Researcher: The target is a type II toxin-antitoxin system RelE/ParE family toxin from Brevundimonas sp.

Target sequence: MNRAVVYTLAAERDLLAIYRFIARDKPDAALAYVTDIREKLESLAEFPMMGRAVGKARLWPVQPNALAKYRVLQREVEIIRIVYAGQGL

Starting minibinder: DGKSNTVEFNGQEYDSKESMDMIKAIIRLYVEDDDEEDEEEVIDIASEFIEFLSDEELDEVADEAVELGSKSEEFAEKAVRIIEKLKERLQ

Co-folded model of the target and the binder:
């Protein structure tokens, strides 16, 4: 019984920012990276408790240098934020 | 050599570079997000990545946060505070 994976506006903006940051130098790599993130986040539909609990949310390293914050709802896994370390602090 | 020191988080292994990247991502998430996460919870999670890092590697992250302080003093203060706490735990 799989939940739907949905994204907040902030998470969609995060993905766009990650794409734009990488695409300045490598547009094909940027698309591949963001596509891979989305594909990996789909696994949370089946395994929503994989991430580490923090408060009411969970953190999951979707890439060695990218961290997803999400919460588990009755019928959805809601992706709240996606942070890419390549952008620095 | 295949003898690189790694830490494990959520069933995945992280070398020093990847661990520094994760610490940076955790700090950004904490400082940029207005959620109710408290600092100690963030430090606990970040501390899982420090075992094989040096003071110098943690200083690199702190230096980056200070450089960003010209854009947001609050961000730099929070990030540096987290790094100092991680250095204390590294002992």
């Amino acid at each position: 019984m799989n939940r739907a994976v949905v994204y907040t506006l902030a998470a969609e903006r995060d993905l766009l920012a990650i794409y734009r940051f990488i695409a300045r130098d490598k547009p094909d790599a940027a698309l591949a990276y963001v596509t891979d993130i989305r594909e990996k986040l789909e696994s949370l539909a089946e395994f929503p408790m994989m991430g580490r609990a923090v408060g009411k949310a969970r953190l999951w390293p979707v890439q060695p240098n990218a961290l997803a914050k999400y919460r588990v709802l009755q019928r959805e896994v809601e992706i709240i934020r996606i942070v890419y370390a390549g952008q620095g602090l | 050599d295949g003898k690189s020191n790694t830490v494990e988080f959520n069933g995945q292994e992280y070398d020093s570079k990847e661990s520094m990247d994760m610490i940076k991502a955790i700090i950004r998430l904490y400082v940029e997000d207005d959620d109710e996460e408290d600092e100690e919870e963030v430090i606990d999670i970040a501390s899982e990545f420090i075992e094989f890092l040096s003071d110098e590697e943690l200083d690199e992250v702190a230096d980056e946060a200070v450089e960003l302080g010209s854009k947001s003093e609050e961000f730099a203060e929070k990030a540096v505070r987290i790094i100092e706490k991680l250095k204390e735990r590294l002992q």

Modeller: Every structure and outcome here is computed, and none is measured.

Researcher: How does N10K alter the way the binder recognises the target?

Modeller: Predicted recognition is essentially unchanged. In a binder loop, N10 hydrogen-bonds to the backbone of target M50 and touches P61. Lysine keeps both interactions and also lies along target M50, G51 and R52. The extra contact brings no clear benefit, so the starting design remains the template, the best design so far.

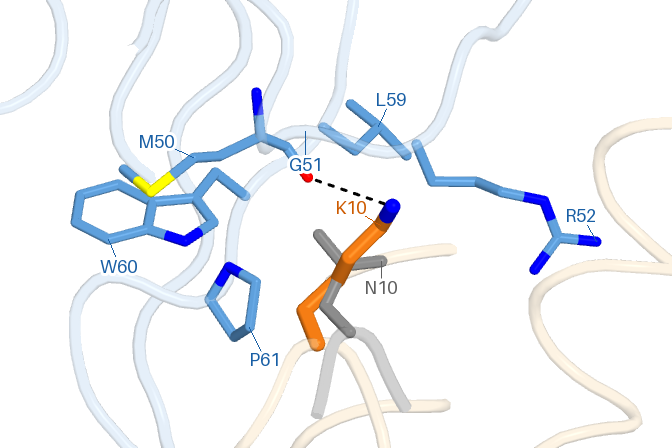
N10K near target M50, G51, R52 and P61, with the old side chain gray, the new one orange and target residues blue. Only one of the repeated predictions is pictured each time, with dashes for its possible hydrogen bonds; the text counts only contacts that most of the models share.

Researcher: Is the D38Y variant predicted to bind the target more strongly?

Modeller: Yes, it appears to bind more strongly. Aspartate at this binder loop position has no steady partner, whereas tyrosine reaches target V54. Covering that nonpolar side chain may outweigh the contacts that binder N10 and Y14 lose with target P61. This variant becomes the template.

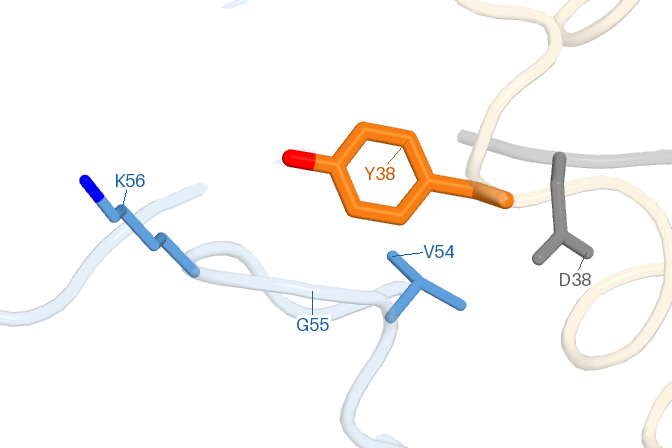
D38Y beside target V54, G55 and K56.

Researcher: Would I45H/E64Y leave the binder binding the target any differently from the template?

Modeller: Yes, far more weakly in the prediction. In the binder's second helix, I45 rests against target R52; histidine keeps that contact and adds L59. In the third helix, tyrosine touches target L89 as E64 does, but binder K24 and I27 lose L89, and R28 loses its hydrogen bond to target Q87. A polar ring may fit poorly in isoleucine's place, though either swap could be responsible.

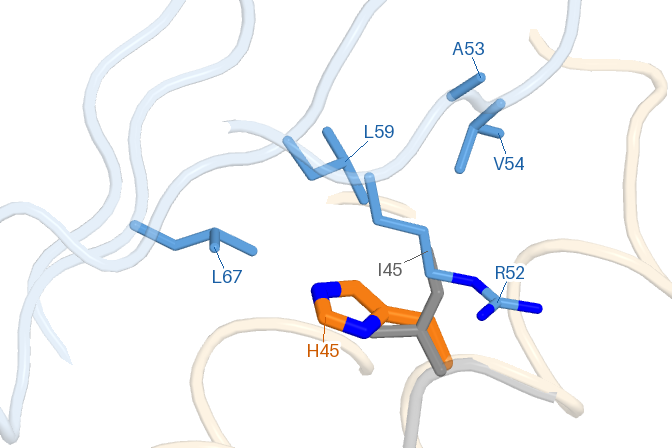
I45H among target R52, V54, L59 and L67.

Researcher: How does E41L alter recognition?

Modeller: Predicted recognition worsens sharply. From the binder's second helix, E41 touches target V54 and hydrogen-bonds to the backbone of G55. Leucine keeps the V54 contact but has no polar tip to make the bond, which probably explains part of the loss. Farther away, binder E18 and M22 lose target P64, and M22 also loses P61.

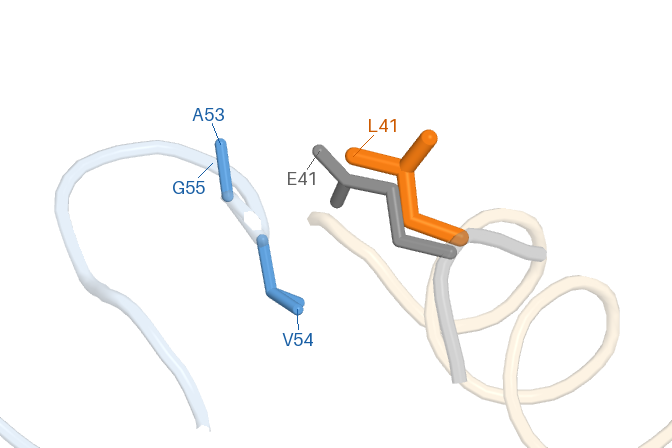
E41L next to target A53, V54 and G55.

Researcher: Is the E18D/M22F variant predicted to bind more strongly?

Modeller: No, it appears to bind more weakly. Both positions lie in the binder's first helix. E18 touches target P64, which the shorter aspartate no longer steadily reaches. M22 spans target P61, P64 and L67, while phenylalanine keeps only L67. A rigid ring may follow this surface less well than flexible methionine, but the two swaps' effects cannot be separated.

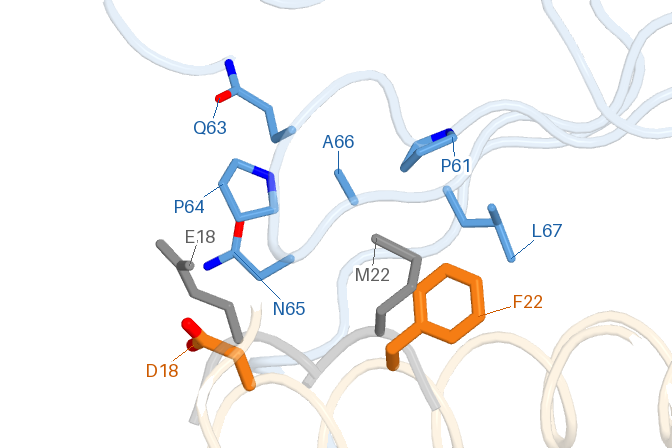
M22F and E18D facing target P61, P64 and L67.

Researcher: Would E48Q make the binder bind any differently?

Modeller: Yes, more weakly, as modelled. E48, in the binder's second helix, forms a salt bridge with target R52. Glutamine is similar in size and still hydrogen-bonds to that arginine, which suggests the negative charge itself matters. Binder E18 and M22 again lose their contacts with the target's prolines.

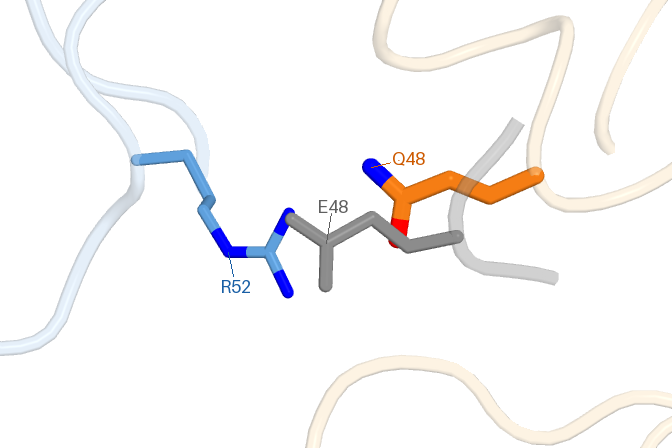
E48Q opposite target R52.

Researcher: What does D21N/K71R do to recognition?

Modeller: Computed recognition stays about the same. In the binder's first helix, D21 touches target A85, and asparagine touches N65 instead. Binder loop position 71 has no steady partner as lysine or arginine. Binder K24 and I27 lose target L89, and R28 loses its bond to Q87, at little apparent cost. The template stays.

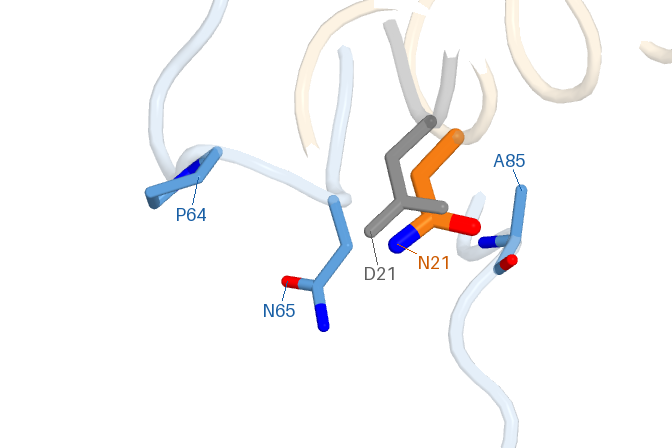
D21N near target P64, N65 and A85.

Researcher: Is L29F/E41Q predicted to strengthen binding?

Modeller: No, binding appears weaker. L29, in the binder's first helix, sits among target L59, L67, K69 and V83. Phenylalanine keeps these and adds A68, R81 and I82. At binder position 41, glutamine preserves both the V54 contact and the G55 bond. The contacts alone don't explain the decline; the ring may crowd the site, or glutamate's charge may be missed.

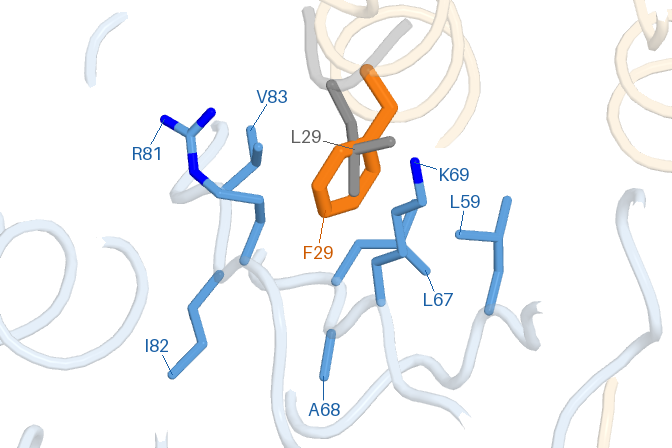
L29F among target L59, L67, K69, R81 and V83.

Researcher: Would the binder bind any differently with E64T?

Modeller: No, essentially no differently in the prediction. Binder E64 touches target L89, and the shorter threonine has no steady partner. Binder I27 loses L89 too, so these contacts with the target's last residue seem to contribute little.

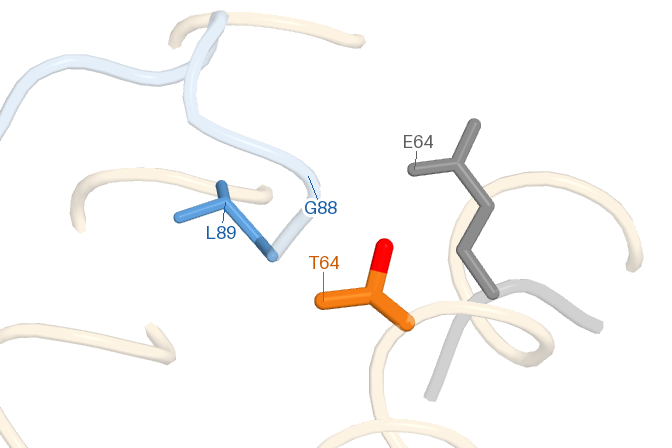
E64T near target G88 and L89.

Researcher: How does N10Q alter recognition?

Modeller: Predicted recognition is about the same. In this template, binder N10 only grazes target M50, W60 and P61. The longer glutamine hydrogen-bonds to the M50 backbone, but as with lysine, nothing is clearly gained. An exposed bond may merely replace one with water.

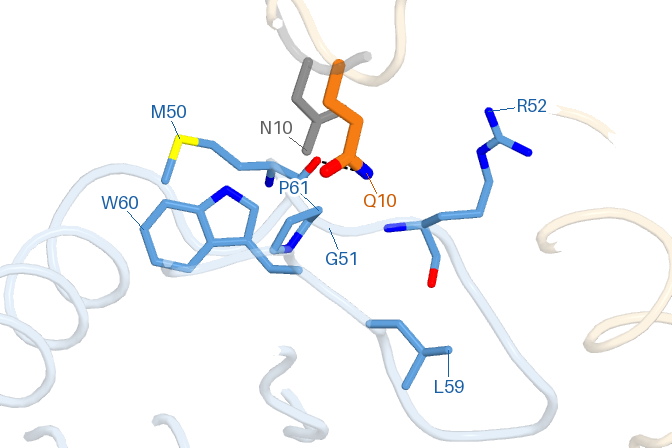
N10Q beside target M50, W60 and P61.

Researcher: Is the M22K variant predicted to bind more strongly?

Modeller: No, it appears to bind far more weakly. Binder M22 gives up its nonpolar contacts with target P61, P64 and L67, and lysine instead hydrogen-bonds to the backbone of Q63, P64 and A66. Binder L29 also loses L67. The new bonds probably cannot repay the lost packing and the cost of taking a charge out of water.

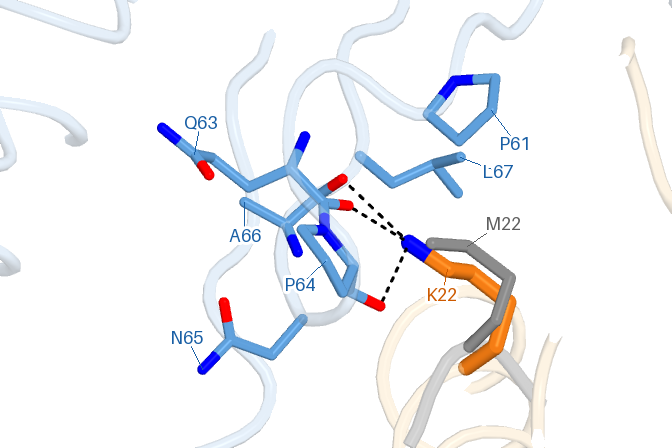
M22K facing target P61, Q63, P64, A66 and L67.

Researcher: Would R28E/Y38N change how the binder binds?

Modeller: No, predicted binding is much the same. R28, in the binder's first helix, touches target V83, Q87 and L89 and hydrogen-bonds to Q87; glutamate keeps only V83. At binder position 38, asparagine still reaches target V54, so that contact does not require a ring. Binder A25 gains target L67 and V83. Arginine looks dispensable, although the swaps could offset each other. The template keeps R28 and Y38.

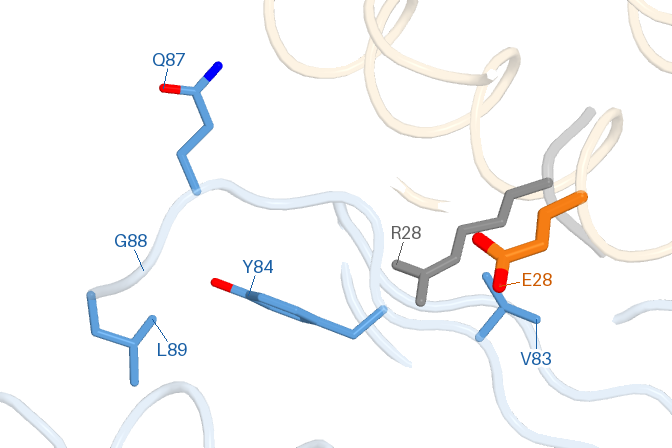
R28E near target V83, Q87 and L89.

Researcher: How does recognition respond to D44S/E64D?

Modeller: It is essentially unchanged in the model. Position 44, in the binder's second helix, has no steady partner before or after. At binder position 64, aspartate loses target L89, as threonine does, again suggesting that this contact is expendable.

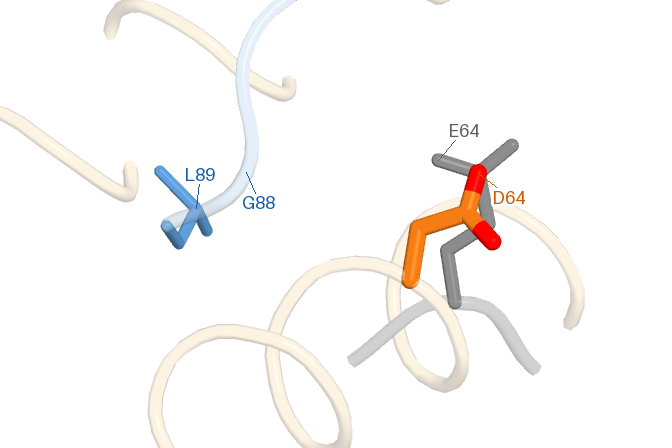
E64D near target G88 and L89.

Researcher: Is the D21Q variant predicted to bind more strongly?

Modeller: No, it appears to bind more weakly. Glutamine keeps binder D21's contact with target A85 and adds N65, but binder E18 loses target P64, and K24 and I27 lose L89. Since the variant with asparagine here holds level, glutamine's extra length is a likelier cause than the missing charge.

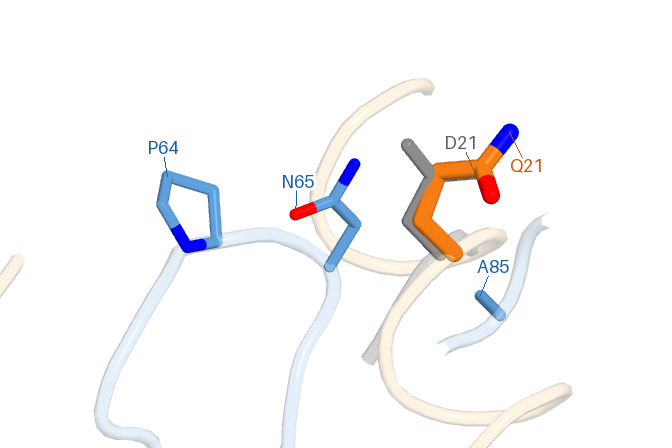
D21Q beside target P64, N65 and A85.

Researcher: Would Y14F leave binding any different from the template's?

Modeller: Yes, it is predicted to be stronger. On the binder's second strand, Y14 touches target P64, while phenylalanine touches both P61 and P64. Binder Q12 also gains a hydrogen bond to the P61 backbone. Aromatic rings pair well with prolines, and dropping the hydroxyl may let this one settle closer. Y14F joins D38Y in the template.

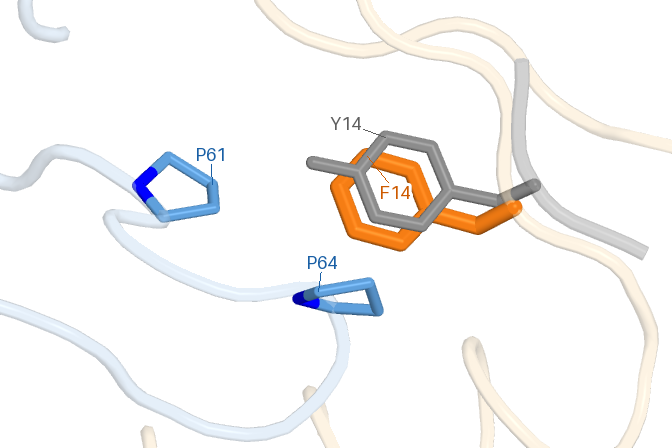
Y14F next to target P61 and P64.

Researcher: How does F9Y/D33E alter recognition?

Modeller: Predicted recognition worsens. On the binder's first strand, tyrosine keeps F9's contacts with target R52 and P61. In a binder loop, D33 forms a salt bridge with target K69; glutamate adds one with R81, but binder E32 loses its own bridge to R81. That arginine thus just changes partners. The added hydroxyl might be unwelcome, but the contacts single out neither swap.

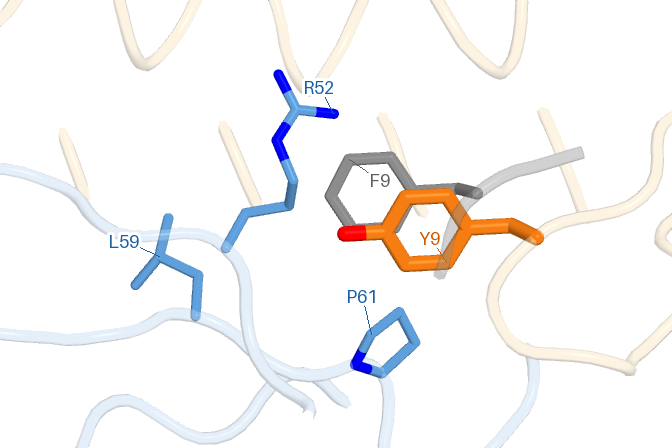
F9Y among target R52, L59 and P61.

Researcher: Is the D21N/R28F variant predicted to bind more strongly?

Modeller: Yes, it appears to bind more strongly. Here binder D21 touches target N65 and A85; asparagine keeps A85 and hydrogen-bonds to N65 and Q87. At binder position 28, phenylalanine retains target V83 but gives up arginine's contacts with Q87 and L89 and its bond to the G88 backbone. Binder K24 gains a bond to the target A85 backbone. The ring may suit nonpolar V83 while leaving Q87 free for asparagine. D21N brings no clear gain alongside K71R on the earlier template, so neither swap can take sole credit. Both are carried forward.

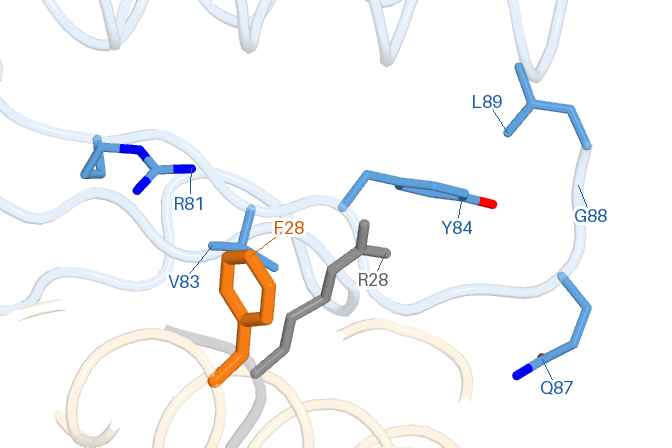
R28F beside target V83, Q87, G88 and L89.

Researcher: Which design is best overall?

Modeller: The one carrying Y14F/D21N/R28F/D38Y. Its interface is confidently modelled, and its predicted binding is far better than the starting design's.

Final sequence: DGKSNTVEFNGQEFDSKESMNMIKAIIFLYVEDDDEEYEEEVIDIASEFIEFLSDEELDEVADEAVELGSKSEEFAEKAVRIIEKLKERLQ

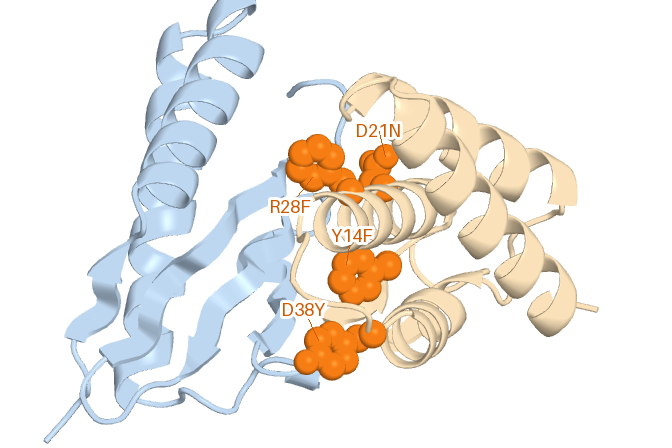
The final complex, with the target pale blue, the binder pale orange and side chains that differ from the start as orange spheres.

Researcher: What does this target want from a binder?

Modeller: The predictions favor nonpolar cover for target P61, P64, L67 and V83, supplied by binder F9, F14, M22, A25, F28 and L29. Around target V54 and G55, they favor binder Y38, I45 and a glutamate at 41 that bonds to the backbone. The preferred design also has acidic E48 and D33 opposite target R52 and K69, E18 reaching P64, and a short amide at 21 bonding to N65 and Q87. Support for F9, E18, N21, F28, L29, D33 and I45 is less direct, because their swaps come in pairs.

The predictions argue against lysine at binder position 22, leucine at 41, and glutamine at 21 or 48. Swaps at binder position 10 and contacts with target L89 seem to offer little, and touching more residues does not by itself improve predicted binding.